# Shaping a nanobody against LptB

Our target was the lipopolysaccharide export system ATP-binding protein LptB: MSAPNPVLRSDGISMSFGSFNVLSDISVSVGTGEIVGVLGPNGAGKTTFMNLLTGALAPTAGRVELLGRDVTRLDTAGRCHLGLGRTHQVPRPFLGMTVFENVLVAVTQGRDVPAADPIATAWDVLDQTGLAEVANRRGETLGLLDRKRLELSRALATDPKVLLLDEIGGGLTDVEGDALVALILKIHDRGVTIIWIEHIMRLLMQTCTRLICMAEGRVLADGEPKDVVESEAVQVAYFGAAA

Our starting nanobody, numbered sequentially along its chain, was: EVQLVESGGGLVQPGGSLRLSCAASGFNFDEDIPYWVRQAPGKGLEWVATILSGGGSTYYVDSVKGRFTISRDNAKKSLYLQMNSLRAEDTAVYYCARYAFRTDSSGNVLGRSRYRGQGTLVTVSS

Co-folded model of the target and the binder:
């Protein structure tokens, strides 16, 4: 019987800095075709969890698997080449470059095997993200939503199988947030598995098929978004329902 | 109508030089990002070089870096490729190319087309 094989899995990962335990025993398995939301207050360990998944940090204990392979000891570049992408704010030197240039650099530099046609690949990415009409504009001239689209474009240019969205919804109006949601669903429909780390519940509730809530370095709840939000642990931790 | 017409190909000995030209018409060349591709005998298309509309940013496939220079003249609506230190493996049909996007009144992309000319043959042989 063919059970779902996870595309990304953490198995008991923990992280300590000296005597401070930031994450305790985090086990999460993400399957193909999921959009997994990760919600939590500041200090919940979300950033550390993301850094352990991407290889920016090595866990104190536990392991990480990507596409069935143990990647615990691979660095960020190694995991990127195996298909783990992550959005980043566009670095300041890249803001002086055009939108097209930002994407072309990522196409040519961010893949283990070079694209056969990097020009066509760069234009395909821009078409997916709605940036083709502004390809010649410098990144610094873009409005906030288009900057988020550029962040997505740079990540997509690396040809990810699993894409980590790192709080990309910040600062958007509701209309702009709806546009971002539509784009993320379009990316998912092309076969990309998505993990979206956010503090803005509305965006996650509009997209996620599964929600994970973290607090104090632990998973409080993991399941169907409505069930997770309505659980007692989440209501107490996030909304103060006992008070 | 969009037209791209390549010229300047020919037979040259290894180590020699050629300058390719591409005359463009039927679109706003000044705002476009044109590029060169080539097709060696029996092989697929290979991207060679591109130049951004401002003319200052250029990009090349690794095999031609330091030997080829792409340039543009917006007043003449022309794209150029200066090829120096030519090698036998540079033998190919060279094409000038661009992408165009068709959009609706709301700016949504309805489709895209790649345009290229008929090409100009470069043969590098003793």
């Amino acid at each position: 019987m063919s059970a779902p094989n996870p595309v990304l899995r953490s198995d008991g990962i923990s992280m300590s800095f000296g005597s401070f335990n930031v994450l305790s025993d985090i086990s999460v398995s993400v399957g193909t075709g999921e959009i997994v939301g990760v919600l939590g207050p500041n200090g919940a360990g979300k950033t550390t969890f993301m850094n352990l998944l991407t290889g920016a940090l090595a866990p104190t204990a536990g392991r990480v698997e990507l596409l069935g392979r143990d990647v615990t000891r691979l660095d960020t570049a190694g995991r990127c080449h195996l298909g783990l992408g992550r959005t980043h704010q566009v670095p300041r030197p890249f803001l002086g470059m055009t939108v097209f240039e930002n994407v072309l650099v990522a196409v040519t530099q961010g893949r283990d095997v070079p694209a056969a046609d990097p020009i066509a690949t760069a234009w395909d990415v821009l078409d997916q993200t709605g940036l083709a009409e502004v390809a010649n504009r410098r990144g610094e001239t873009l409005g906030l939503l288009d900057r988020k689209r550029l962040e997505l474009s740079r990540a997509l240019a690396t040809d990810p199988k699993v894409l980590l969205l790192d709080e990309i919804g910040g600062g958007l109006t509701d209309v702009e947030g709806d546009a971002l949601v539509a784009l993320i669903l379009k990316i998912h429909d092309r076969g990309v598995t998505i993990i979206w780390i956010e503090h803005i519940m509305r965006l996650l509730m509009q997209t996620c098929t599964r929600l994970i809530c973290m607090a104090e370095g632990r998973v409080l709840a993991d399941g169907e978004p409505k069930d997770v939000v309505e659980s007692e642990a989440v209501q107490v931790a996030y909304f103060g329902a006992a008070a | 109508e969009v037209q791209l017409v390549e010229s300047g190909g020919g037979l040259v000995q290894p180590g020699g030089s050629l300058r390719l030209s591409c005359a463009a018409s039927g679109f706003n060349f000044d705002e476009d990002i044109p590029y060169w591709v080539r097709q060696a005998p029996g092989k697929g298309l290979e991207w060679v070089a591109t130049i951004l509309s401002g003319g200052g940013s250029t990009y090349y496939v690794d095999s031609v870096k330091g030997r080829f220079t792409i340039s543009r003249d917006n007043a003449k609506k022309s794209l150029y490729l200066q090829m120096n230190s030519l090698r036998a493996e540079d033998t190919a049909v060279y094409y000038c190319a661009r992408y165009a996007f068709r959009t609706d009144s709301s700016g949504n992309v309805l489709g895209r087309s790649r345009y290229r000319g008929q090409g100009t043959l470069v043969t590098v042989s003793s």

Nothing here was measured at the bench; every structure and every effect on binding was predicted.

## CDR2 and its surroundings

We began with G54S, where the nanobody's Gly54 had no lasting contact with LptB. Predicted affinity rose, and this candidate became the current lead. The serine had no steady partner either, so the contacts did not explain the gain.

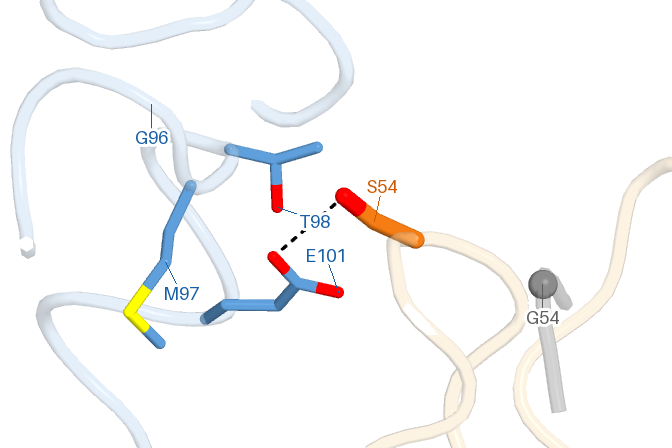
G54S near target Met97 and Glu101, with the old binder laid onto the new pose (old side chain gray, new orange, target residues blue). Each close-up shows one of several predicted models, with close polar atoms joined by dashes; the description keeps to bonds found in a majority of the models.

Next came S54D+F101Y+S106T. In the binder, Ser54 lacked a steady contact, while in CDR3 Phe101 rested on target Asn136 and Ser106 grazed target Arg137. The trio was predicted to bind worse and was dropped. Tyr101 had added packing on target Trp123 and a hydrogen bond to Asn136, so extra contacts were no guarantee, and no single substitution could be blamed.

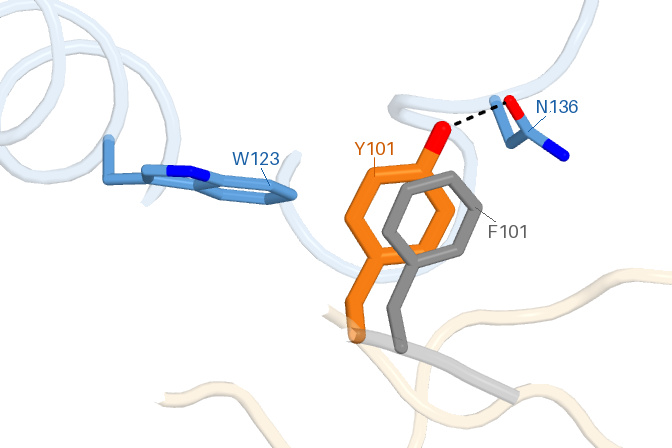
F101Y beside target Trp123 and Asn136.

G55T replaced another CDR2 glycine without a steady partner. The result was expected to be a stronger binder, and it was kept. Thr55 only brushed target Gly96 and Met97, but binder Leu52 now packed against Met97, binder Tyr99 met target Phe100, and binder Lys65 hydrogen-bonded to target Gln109. Perhaps a less flexible loop seated the whole nanobody better.

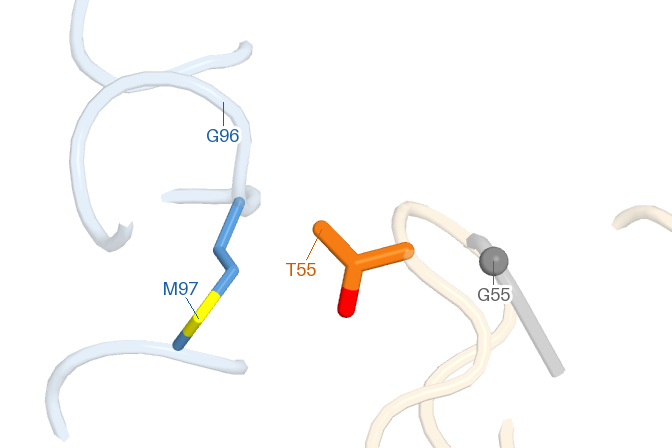
G55T beside target Gly96 and Met97.

In L52F+S54D, both original residues were engaged: Leu52 lay against target Met97 and Glu101, and Ser54 by now hydrogen-bonded to that glutamate. Predicted affinity fell sharply, and the current lead stood. No reliable pose emerged. The ring may have been too bulky, or the aspartate may have repelled Glu101.

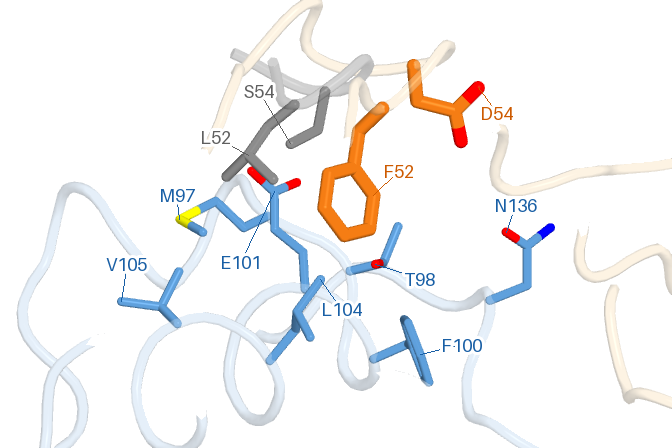
L52F+S54D among target Met97, Glu101 and Val105.

## The base of CDR3

G56D+Y99G+R114L changed three sites. Gly56 in CDR2 had no steady contact. Tyr99 packed against target Phe100, Ile119 and Trp123, also hydrogen-bonding to the tryptophan, while Arg114 formed a salt bridge with target Asp117 and touched Ile119. The set was predicted to improve binding, and all three were carried forward.

Gly99 merely grazed Ile119, and the salt bridge and binder Lys65's hydrogen bond were gone. However, Leu114 covered target Ile119 and Ala120, binder Ile33 reached Ile119, and binder Val109 reached Trp123. Redistributed hydrophobic packing may have outweighed the losses, though the credit belonged to the set.

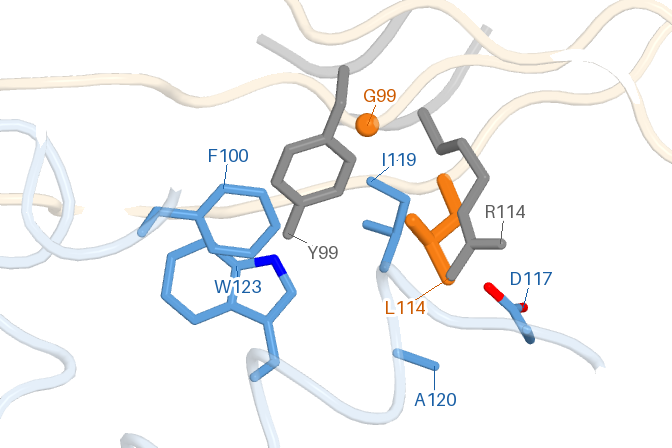
Y99G+R114L around target Asp117, Ile119 and Trp123.

L110I+L114Q followed. Leu110 had no regular partner, and Leu114 sat on target Ile119 and Ala120. Predicted to bind better, this candidate became the current lead. Gln114 kept the Ile119 contact and hydrogen-bonded to target Asp117, while Ile110 remained unengaged. Glutamine plausibly suited this boundary between oily and charged surface, but its effect was not isolated.

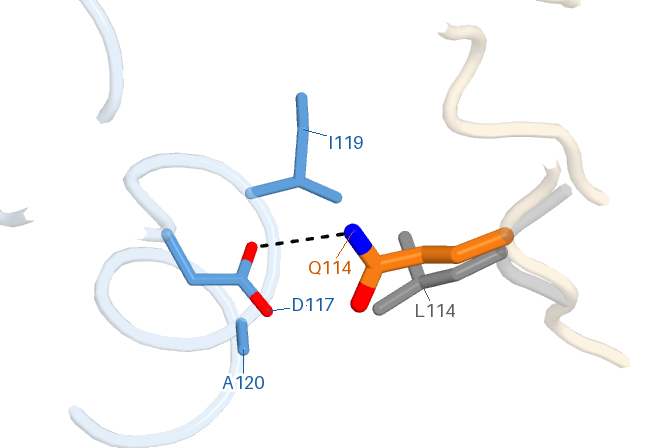
L114Q beside target Asp117, Ile119 and Ala120.

## Across CDR2 and CDR3

S54I+G107T altered both loops. Ser54 held target Glu101 through backbone and side-chain hydrogen bonds, and Gly107 skimmed target Glu133, Asn136 and Arg137. This was expected to be a much weaker binder and was set aside. It could not be placed with confidence. Isoleucine lacked serine's hydroxyl, and threonine may have crowded the glycine's site; either could have mattered.

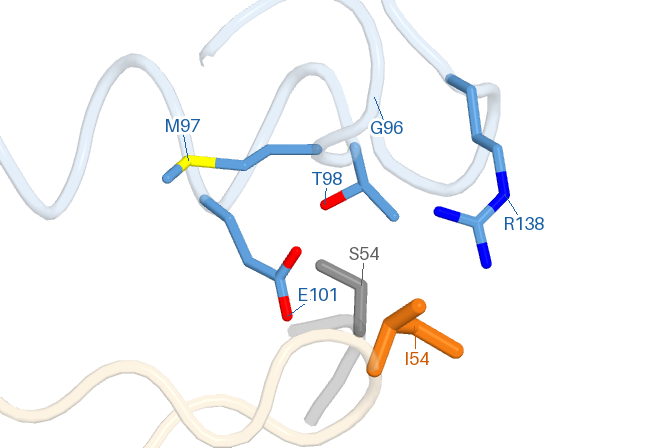
S54I laid onto the earlier pose, near target Thr98 and Glu101.

Y59R exchanged a CDR2 tyrosine that lay against target Val105 and Gln109. A steep fall in predicted affinity ruled it out. Arg59 retained only Val105, while binder Trp47 lost target Pro114 and binder Leu52 lost target Met97. A charge seemed poorly suited to this largely nonpolar patch.

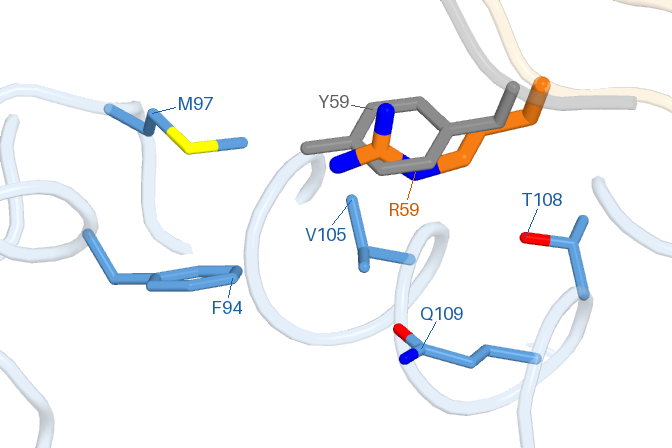
Y59R near target Val105, Thr108 and Gln109.

What about R112I? Arg112, in CDR3, leaned on target Trp123 and formed a salt bridge with target Asp127. The substitution was predicted to impair binding severely and was discarded. There was no trustworthy pose to inspect, but a short, neutral side chain could not have supplied that bridge.

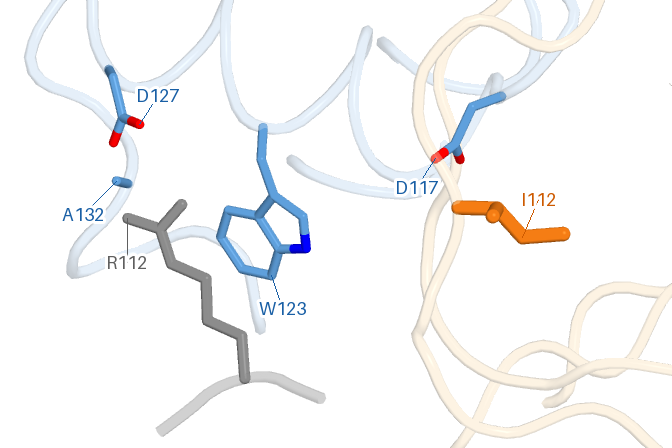
R112I laid onto the earlier pose, near target Trp123 and Asp127.

G107A+V109T stayed within CDR3. Gly107 lightly touched target Glu133, Asn136 and Arg137. Val109 nestled among target Trp123, Glu133 and Ala135, its backbone hydrogen-bonded to that of Glu133. The pair was predicted to bind far worse, leaving the current lead unchanged. Its placement was uncertain. The loop may have needed glycine's flexibility, or a hydroxyl may have been costly where valine had packed.

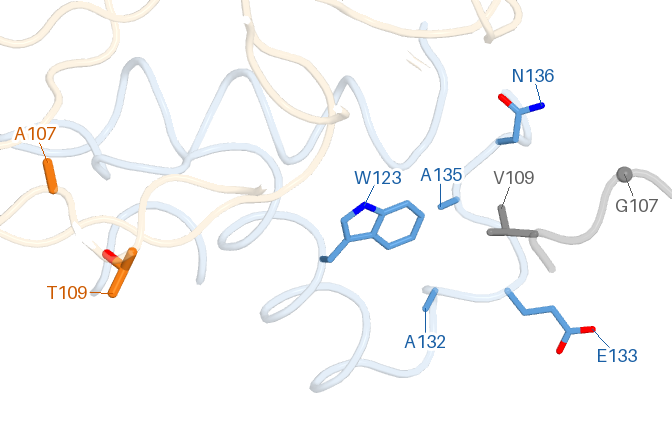
G107A+V109T laid onto the earlier pose, near target Trp123, Glu133 and Ala135.

E31Y+S54D+V109I brought in CDR1, where Glu31 touched target Asn136. Ser54 was bonded to target Glu101, and Val109 sat against target Trp123, Glu133 and Ala135. Predicted affinity fell a long way, and none of these was retained. The nanobody adopted a different pose: Tyr31 met target His88 and the backbone of Gln89, and Ile109 had no steady contact. Asp54 touched target Thr47 and paired with target Arg86, but lay near the like charge of target Asp166. The move suggested that the original fit had been disrupted.

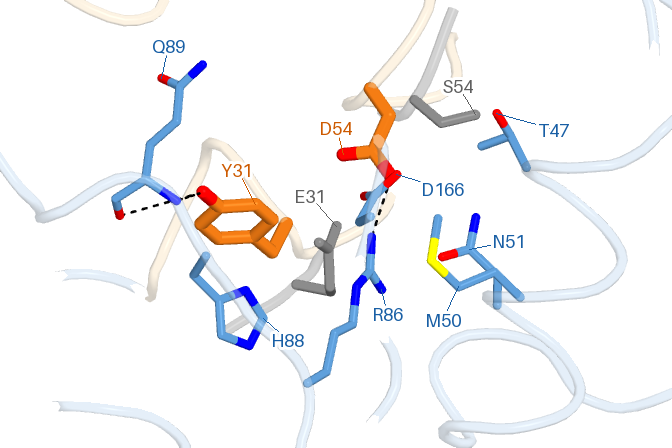
E31Y+S54D near target Arg86, His88 and Asp166, with the old binder laid onto the new pose.

R112H revisited the arginine that spanned target Trp123 and Asp127. Expected to be a far weaker binder, this candidate was dropped. Like isoleucine, histidine gave no dependable pose. It was shorter than arginine and probably neutral, suggesting that this site needed both reach and positive charge.

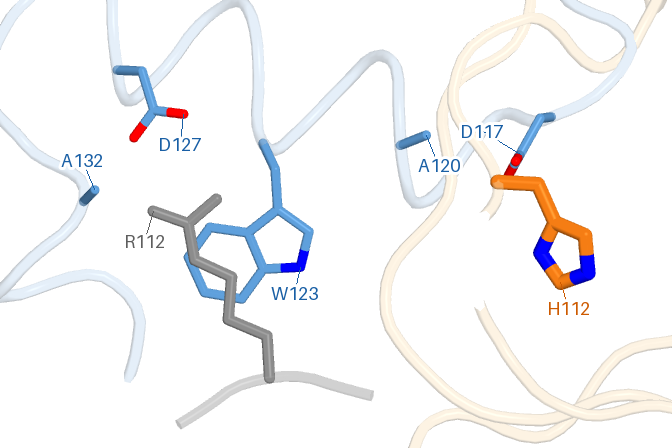
R112H laid onto the earlier pose, near target Trp123 and Asp127.

## The patch at target Val105 and Gln109

Y59E put an acid in place of the ring resting on target Val105 and Gln109. It was predicted to impair binding greatly, so tyrosine stayed. Glu59 touched and hydrogen-bonded to Gln109 but left Val105. Elsewhere, binder Leu52 lost its packing on target Met97, as did binder Val109 on target Glu133. Apparently neither charge suited this position.

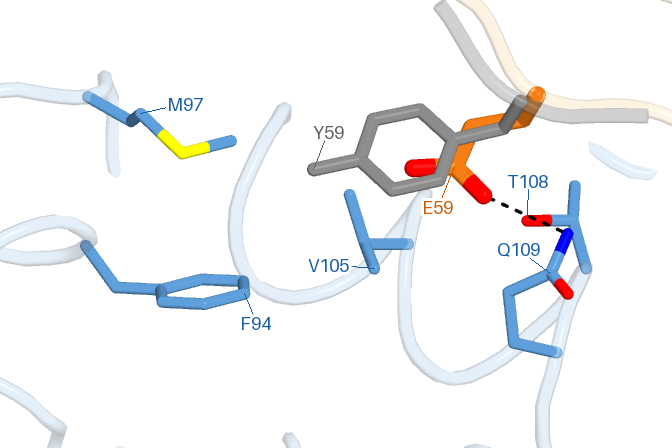
Y59E near target Met97, Val105 and Gln109.

Then came Y59L+G99K+S106T. Tyr59 covered target Val105 and Gln109, Gly99 brushed target Ile119, and Ser106 made a backbone hydrogen bond to target Arg137. The combination was predicted to bind worse and was not kept. Leu59 contacted target Leu104 and Val105, Lys99 lay on target Ile119 and Trp123, and Thr106 preserved the backbone bond. Binder Ile33, Trp47 and Leu52 all lost some packing. Lysine may have displaced Ile33 from Ile119, although the substitutions could not be disentangled here.

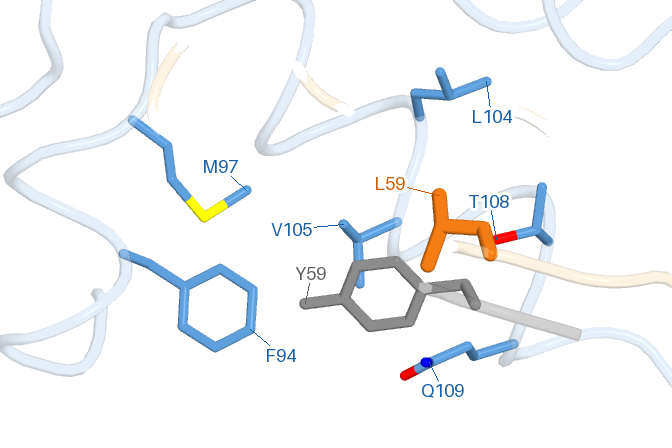
Y59L, from the triple substitution, near target Leu104 and Val105.

Y59L was also tried alone, again replacing the tyrosine on target Val105 and Gln109. Predicted affinity was essentially unchanged, and the current lead remained. Leucine kept both contacts, so uncharged packing seemed to matter more than the ring itself. That pointed to G99K, S106T or a combined effect as the source of the preceding loss.

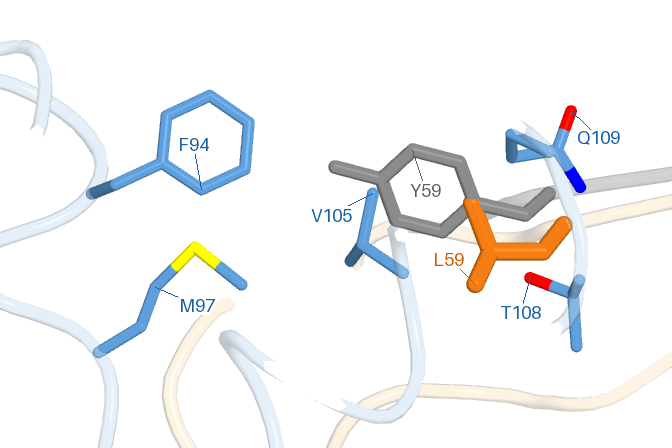
Y59L alone, near target Val105 and Gln109.

## The whole interface

The best design overall carried G54S+G55T+G56D+Y99G+L110I+R114Q. It was predicted to bind far better than the start, with a confidently modelled interface. Its sequence was: EVQLVESGGGLVQPGGSLRLSCAASGFNFDEDIPYWVRQAPGKGLEWVATILSSTDSTYYVDSVKGRFTISRDNAKKSLYLQMNSLRAEDTAVYYCARGAFRTDSSGNVIGRSQYRGQGTLVTVSS

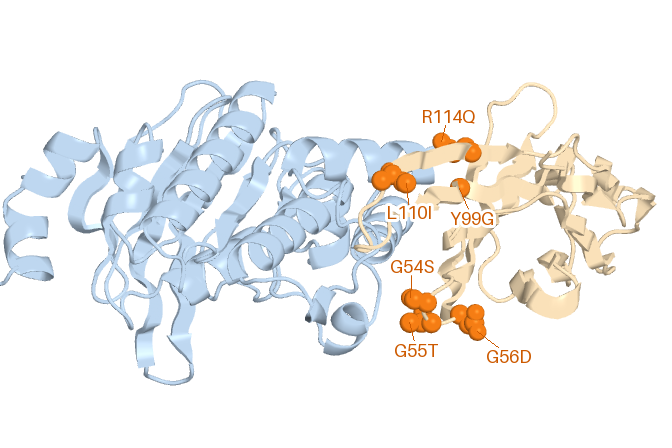
The final complex, with LptB pale blue, the nanobody pale orange and side chains that differ from the start as orange spheres.

So what did LptB want from a binder? The predictions favored hydrophobic side chains over its helices: binder Ile33 and Tyr35 on target Ile119, binder Trp47 on target Pro118, binder Leu52 and a tyrosine or leucine at 59 on target Val105, and binder Phe101 and Val109 on target Trp123.

Around these, they favored matched polar partners. Binder Ser53 and Ser54 held target Glu101, binder Asn108 bonded to target Glu133 and Arg137, binder Arg112 paired with target Asp127, and binder Gln114 met target Asp117.

They argued most directly against a charge at binder position 59 or a shorter, neutral replacement for Arg112. Aspartate or isoleucine at 54, phenylalanine at 52, and changes to Gly107 or Val109 also looked risky, though these were seen only in combinations.